Recognition of a DtxR-family repressor by a helical minibinder

The surface covered by this binder belongs to an archaeal metal-dependent repressor of the DtxR family. It consists of one face of a helix, where nonpolar side chains lie between arginines, together with the target's N-terminal segment and a loop near its C-terminus.

Target sequence: MPKFILQQVESSYLLELYRAHENQHTPTTGELAKAFAVKPASAVDVLNRLSEKKLVTKIGWGKFSLTPRGHAVALRVIHNHRILETFFHKELGLETDKACIEASRIDYAIGDEVVIRLCQRLNNPSTCIHGKEVKHPRCAQK

Starting binder, 87 residues: MTYEEFLKLSRNPKAAIAKLKNKGSEFAREVTKLMLEVAKNGTKEQQFQLAMGLFFLLDEYEGYLSKADAEKLWNAHDTLYERYAAQ

Co-folded model of the target and the binder:
């Protein structure tokens, strides 16, 4: 089994940091607390747990960024998410918002073999249903 | 071990774990030497592929490595990932 087991809340913070990084932004702990509708102390607690796992690092007052390891984990989870939402939309006919919601319920926990097979079934898509790039860190090339 | 063997190993962690269990610490040291050599002297393509795959290998294999070897490989991962995968 993989050694890195994340809680859903920890995965959500990594994804928020990853998406912000895609937009060349490093959110403050206050911005993260607002995004997740929690008190700042709660956001700091999650970020400290991620820092103990070496997935984020403090870069200033109220600011954390992804480490190389945190970025690799976030890329794994965002790949799961984008493959799942593509499958739900294209194969099951869910609207895009619903596909994203359902993908978010399982992306942090779904096993690698399932995602790899889904990715292959979808013909290794290069973009997701929102036009974002799908990087393939685990998929075998043909 | 060759670059092609490394690629297969990085994409099939169950097979790699089986080889580590069967061949023991000498195989683990050999794999470590190869990865460190690629990290230092590999081609750009070899280093990029290592950057993309090394996290997942270490996530599965770290328990079969000495503490010193694992530390060296995690440092190599961090360096290569920063160089090649943060785009």
């Amino acid at each position: 089994m993989p050694k890195f087991i994340l809680q859903q809340v920890e995965s959500s913070y990594l994804l928020e940091l990853y998406r912000a990084h895609e937009n060349q932004h490093t959110p403050t702990t206050g911005e993260l607390a607002k995004a997740f509708a929690v008190k700042p102390a709660s956001a700091v607690d999650v970020l400290n747990r991620l820092s103990e796992k070496k997935l984020v690092t403090k870069i200033g007052w109220g600011k954390f960024s992804l480490t190389p390891r945190g970025h690799a984990v976030a890329l794994r989870v965002i790949h799961n998410h984008r493959i799942l939402e593509t499958f739900f939309h294209k194969e099951l006919g869910l609207e895009t918002d619903k596909a994203c919601i359902e993908a978010s319920r399982i992306d942090y926990a779904i096993g690698d073999e399932v995602v790899i097979r889904l990715c292959q079934r979808l013909n290794n898509p290069s973009t997701c249903i929102h036009g974002k790039e799908v990087k393939h860190p685990r998929c075998a090339q043909k | 071990m060759t670059y092609e063997e490394f690629l297969k190993l990085s994409r099939n962690p169950k097979a790699a774990i089986a080889k580590l269990k069967n061949k023991g610490s000498e195989f683990a040291r050999e794999v470590t030497k190869l990865m460190l050599e690629v990290a230092k002297n590999g081609t750009k393509e070899q280093q990029f592929q290592l950057a993309m795959g090394l996290f997942f290998l270490l996530d599965e294999y770290e328990g079969y490595l000495s503490k010193a070897d694992a530390e060296k490989l995690w440092n190599a991962h961090d360096t290569l990932y920063e160089r090649y995968a943060a785009q």

All structures and binding outcomes here are computational estimates, and none has been measured. Each variant is compared with the template, the best design up to that point, and its substitutions are carried forward only if it becomes the new template.

The first variant, E60F with Q87K, is predicted to impair binding. In the template, binder E60 on helix 3 only grazes target M1 and P2, and the binder's terminal Q87 makes no stable contact. The variant cannot be placed reliably, and these sparse contacts do not explain the loss.

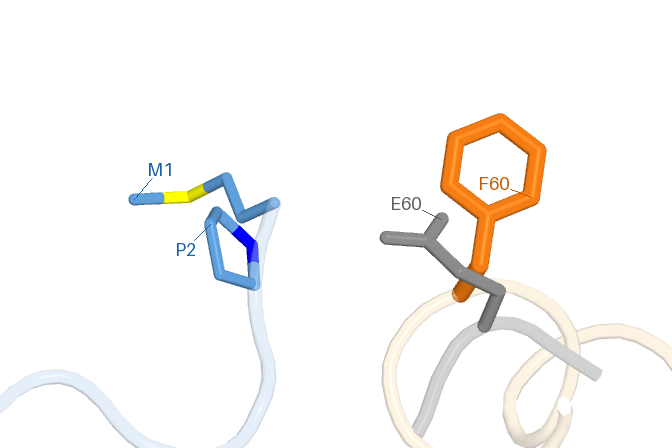
E60F near target M1 and P2, with the old side chain gray, the new one orange and target residues blue. Only one of the repeated predictions is pictured each time, with dashes for its possible hydrogen bonds; some don't hold up in repeat predictions, and the text doesn't count them.

F55Y with W74E scores far below the template. Binder F55, on helix 3, normally rests against target F4, A72 and V73, while W74, on helix 4, lies against target F4 and R69. No dependable pose emerges, plausibly because a hydroxyl and a carboxylate suit this largely nonpolar patch poorly.

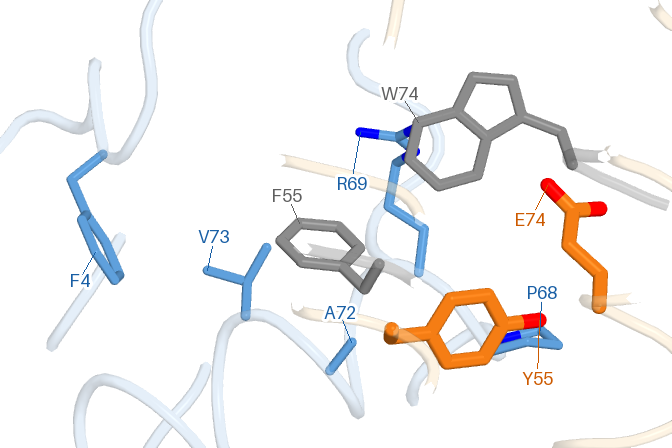
F55Y and W74E with target F4, P68, R69, A72 and V73.

With D59Q and D78R, predicted affinity is much lower. Binder D59 hydrogen-bonds to the backbone of target K3 and F4 and forms a salt bridge with R76, while binder D78 pairs with target R69. Neutralizing one acid and reversing the other's charge probably removes the complement to both arginines, though the variant's placement is uncertain.

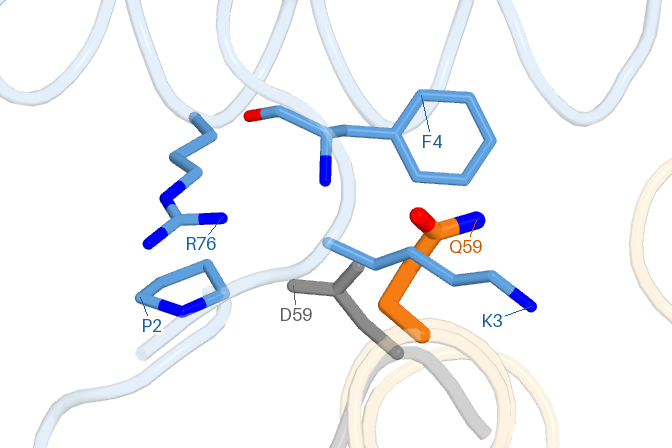
D59Q, laid onto the template's pose, with target P2, K3, F4 and R76.

Combining F55E and F56W is predicted to impair binding. The template's F56 lies against target R76, P137 and R138, bridging the helix and the C-terminal loop. Without a trustworthy model, either a charge in the nonpolar site of F55 or a bulkier ring next to it could be responsible.

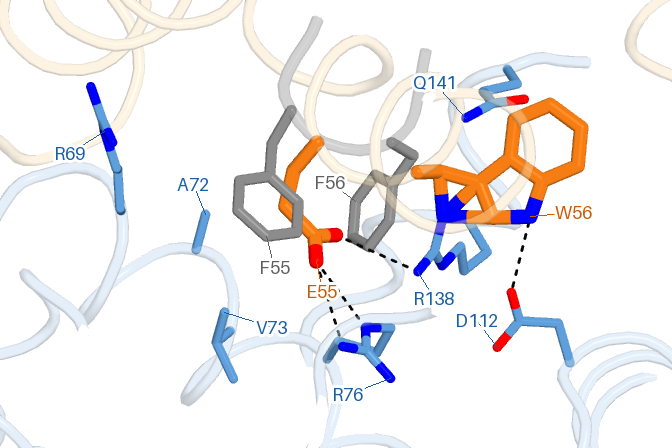
F55E and F56W with target residues including A72, V73, R76 and R138.

M52W with E60I leaves predicted affinity about the same. Binder W52 keeps the methionine's contact with target P137 and adds L75, while binder I60 only brushes target M1. Target R76 meanwhile exchanges binder F56 for F55, suggesting that the interface adjusts without net gain.

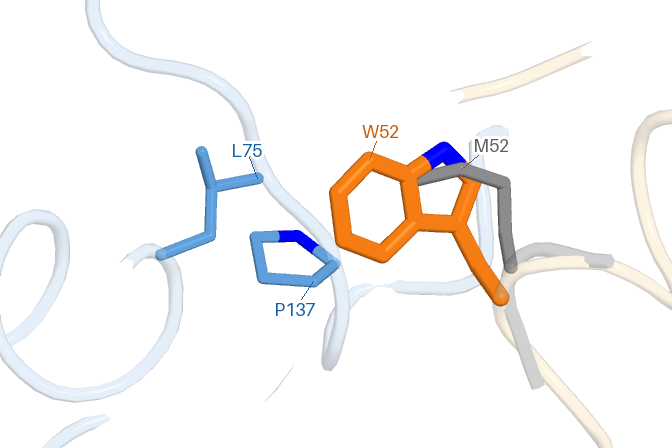
M52W beside target L75 and P137.

The variant carrying R11H and D59E scores level with the template. Binder R11 has only glancing contacts to lose, with target A140 and Q141. Binder E59 keeps the salt bridge to target R76, but gives up the backbone hydrogen bonds and approaches the like-charged target D112. The retained charge may be why it is tolerated here.

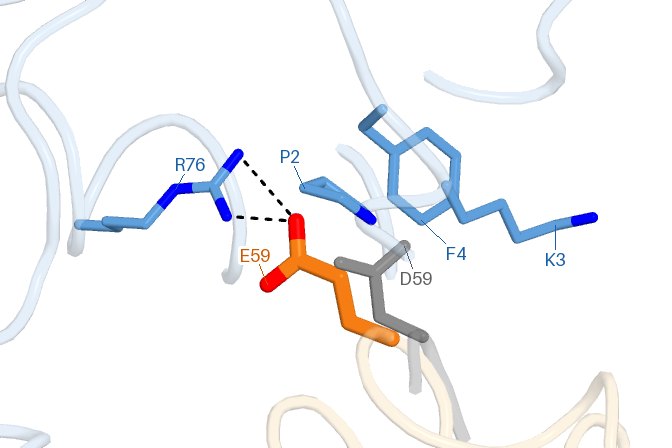
D59E with target P2, K3, F4 and R76.

D78F with Y81E is predicted to impair binding severely, and yields no reliable pose. Phenylalanine cannot form the salt bridge to target R69. Glutamate puts a charge where binder Y81 lies against target P68, H71 and A72 and hydrogen-bonds to H71. Either change could unseat helix 4.

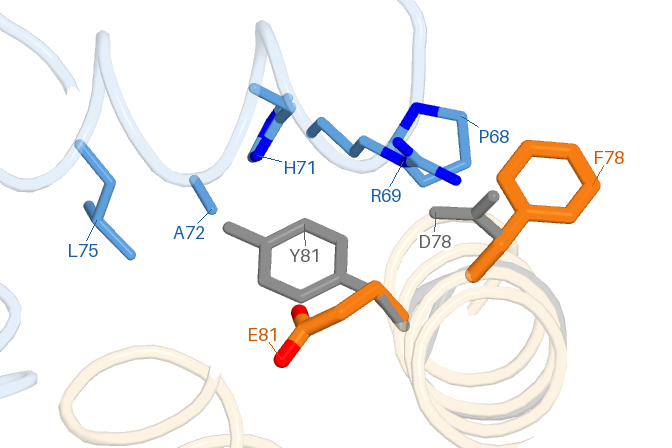
Y81E and D78F, laid onto the template's pose, with target P68, R69, H71, A72 and L75.

F55Y alone scores below the template. Its pose is uncertain, but the only addition is a hydroxyl, which presumably finds too little room or no partner among target F4, A72 and V73. The larger loss in the earlier pairing suggests that W74E carries a cost of its own.

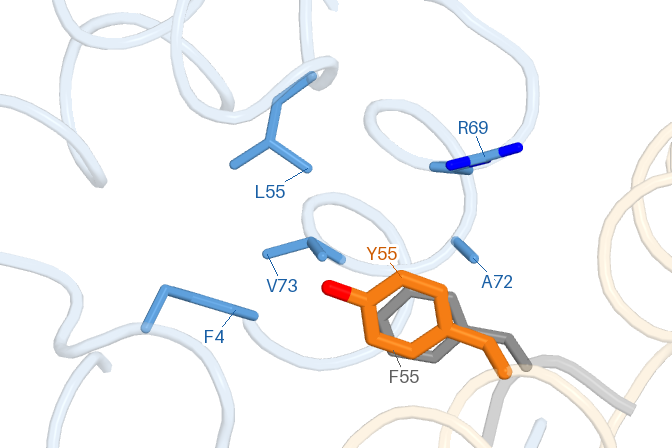
Binder F55Y with target F4, L55, R69, A72 and V73.

With K23N, predicted affinity is much higher, and this variant becomes the template. Neither lysine nor asparagine at this helix 2 position makes a stable target contact. Elsewhere, binder F48 gains packing against target L75, K135 and H136, while binder Y81 loses target A72. The effect appears indirect, and the contacts do not reveal how it arises.

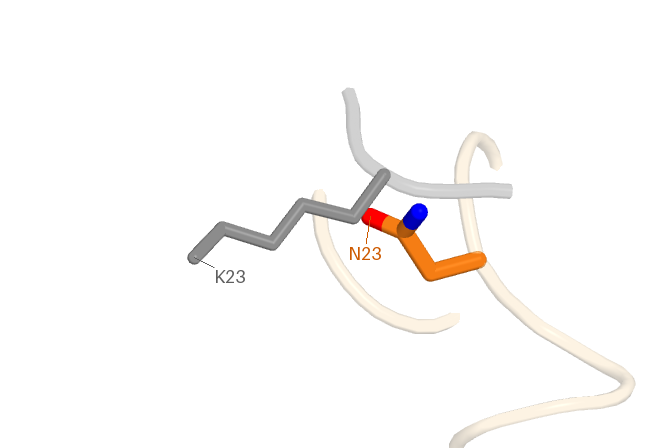
K23N, with the old binder laid onto the new pose and no target residue near enough to draw.

M35A with Q49R is predicted to improve binding, and both substitutions are kept. Binder position 35 has no lasting target contact, and R49 preserves the glutamine's hydrogen bond to the backbone of target H136. Binder E60 gains a salt bridge to target R138, although it also nears the acidic D112, and binder F48 loses target L75. The new ion pair may help, but neither substitution can be credited alone.

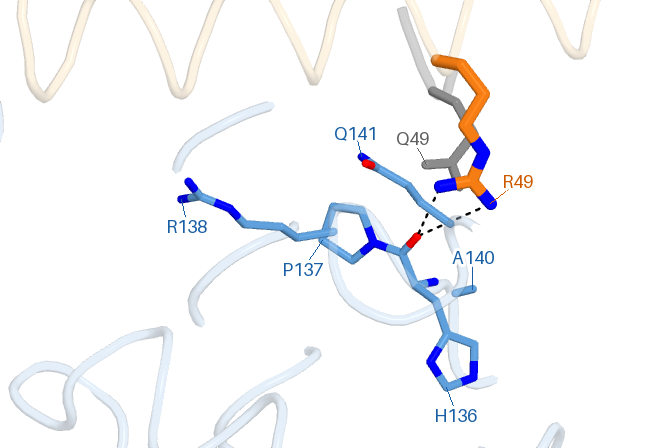
Q49R beside target H136, P137, R138, A140 and Q141.

F55H together with E82Y scores far below the template. Where binder F55 touches target F4, A72, V73 and R76, histidine reaches only R69 and A72, and binder D59 loses its hydrogen bonds to target K3. Binder Y82 meets target P68 just as the glutamate does, so the smaller, more polar ring at 55 is the likelier cause.

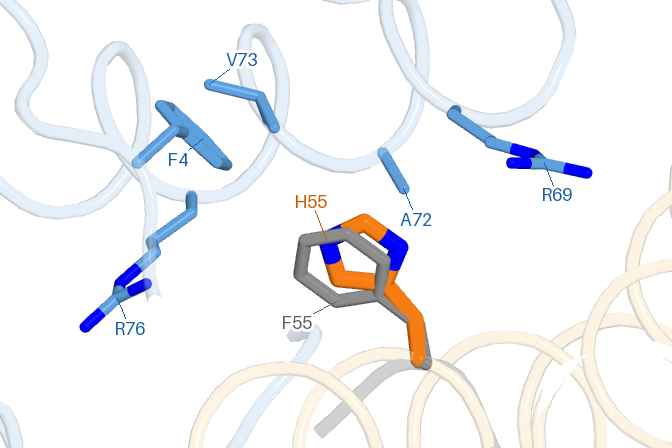
F55H with target F4, R69, A72, V73 and R76.

A85M makes little difference to predicted affinity. The methionine reaches target H71, which alanine does not, while target L75 trades binder Y81 for F48. Extra packing at the end of helix 4 evidently need not bring a benefit.

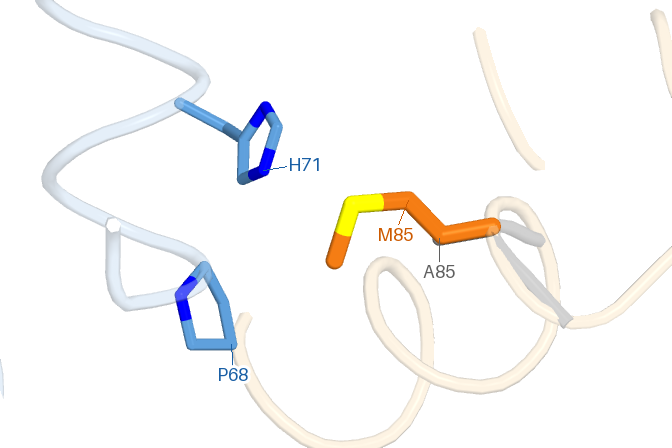
A85M near target P68 and H71.

For F48V with D59Q, predicted affinity is much lower. The short binder V48 scarcely reaches target P137, on which the phenylalanine rests. Binder Q59 touches target F4 but loses the backbone hydrogen bonds and the salt bridge to R76, and binder F55 and F56 also lose that arginine. Both variants containing D59Q fare very poorly, which implicates the missing charge without isolating it.

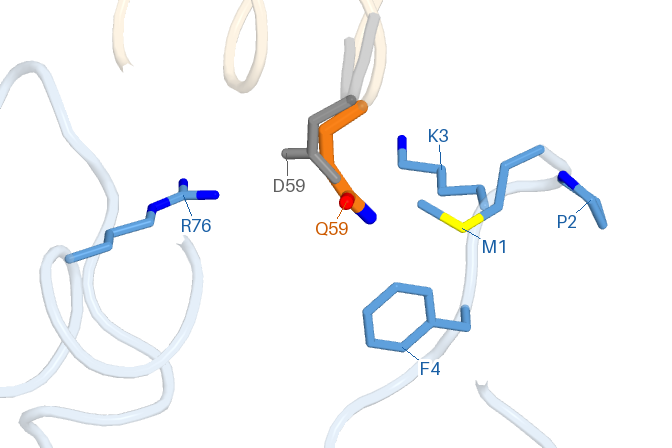
D59Q with target M1, P2, K3, F4 and R76.

R49K with D59E is predicted to impair binding. Binder K49 touches target C139 instead of hydrogen-bonding to H136. Binder E59 retains the salt bridge to target R76 and a main-chain bond to K3, but its side chain no longer bonds to the backbone of K3 and F4. Since D59E is tolerated in an earlier variant, the loss may come from R49K or from the changed context.

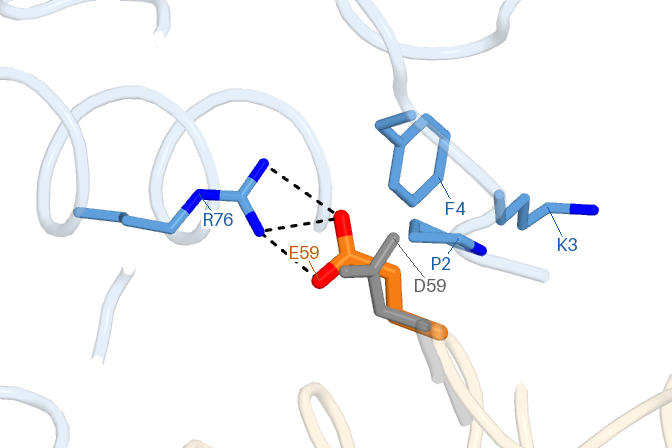
D59E beside target P2, K3, F4 and R76.

Y61H with Y81M scores above the template and replaces it. Binder position 61 makes no consistent target contact in either form. Binder M81 keeps the tyrosine's contacts with target P68, H71 and L75 and adds A72. Binder F48 regains target L75, and binder A85 touches target H71 and bonds through its backbone to H21, while binder E62 and E82 lose some packing. A flexible nonpolar chain may let helix 4 settle better, although Y61H could contribute.

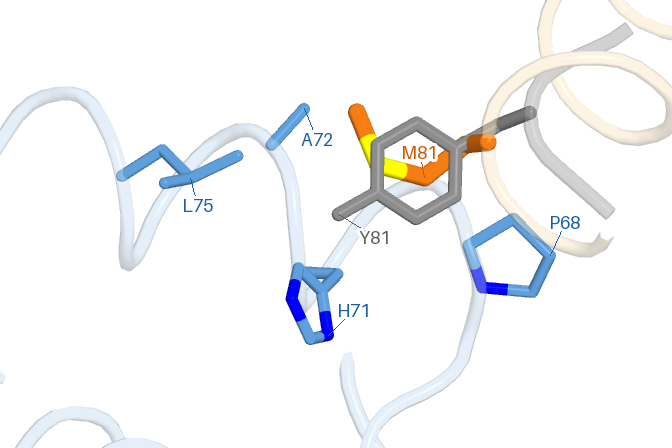
Y81M with target P68, H71, A72 and L75.

With E82V, predicted affinity is essentially unchanged. Both side chains merely skim target P68, as expected of a peripheral position. Binder A85 loses its contacts with target H21 and H71 while binder E62 regains packing against target K3, with no evident net effect.

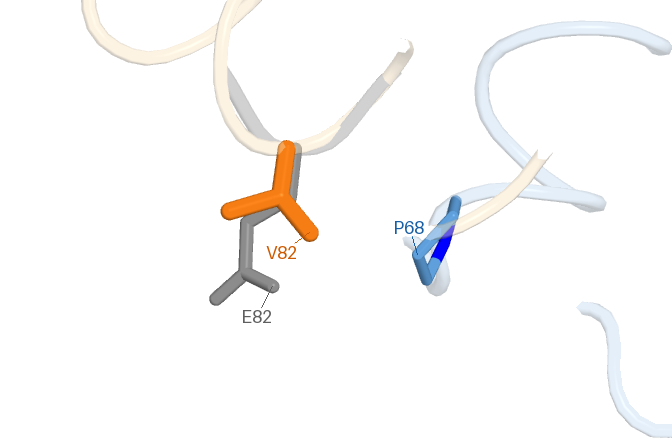
E82V near target P68.

S10L scores about the same as the template. Neither serine nor leucine at this helix 1 position holds a contact with the target, so the added nonpolar surface probably goes unused.

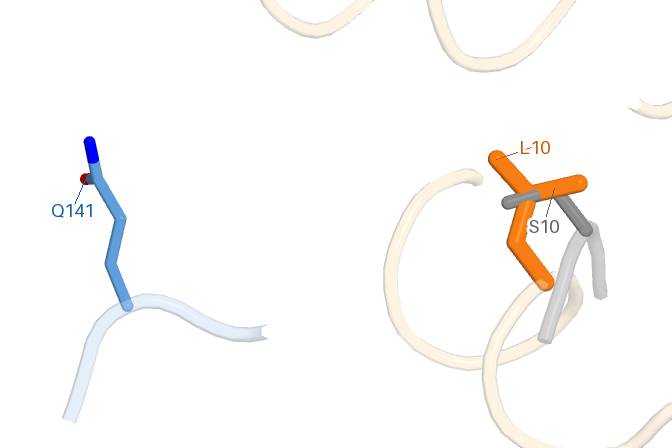
S10L with target Q141.

The best design overall carries K23N, M35A, Q49R, Y61H and Y81M. It scores far above the starting binder, and its interface is modelled with confidence.

Final sequence: MTYEEFLKLSRNPKAAIAKLKNNGSEFAREVTKLALEVAKNGTKEQQFRLAMGLFFLLDEHEGYLSKADAEKLWNAHDTLMERYAAQ

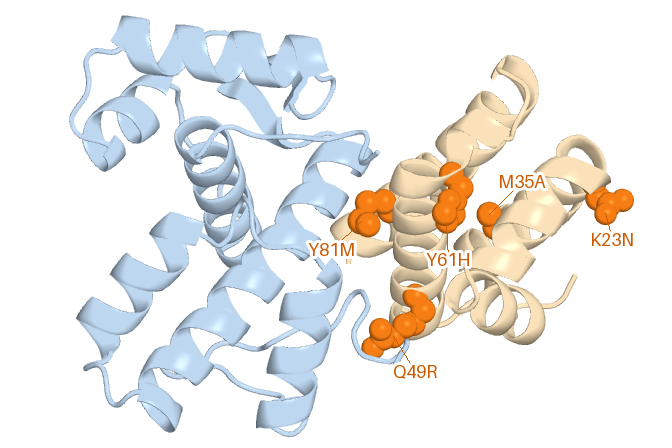
The final complex, with the target pale blue, the binder pale orange and side chains that differ from the start as orange spheres.

Against this target, the predictions favor a nonpolar center on binder helices 3 and 4, flanked by acids. The clearest preference is for phenylalanine at 55, against target F4, A72 and V73. Binder F48, M52 and F56 cover target P137, W74 covers target F4 and R69, and methionine at 81 suits the patch from target P68 to L75. Aspartates at 59 and 78 pair with target R76 and R69, with D59 also holding the target's N-terminal backbone, while arginine at 49 bonds to the backbone of its C-terminal loop. Away from the interface, asparagine is strongly favored over lysine at 23. The predictions argue against added polarity at 55 and, on the evidence of paired substitutions, against removing the charge at 59 or 78, shrinking F48, or placing glutamate at 74 or 81.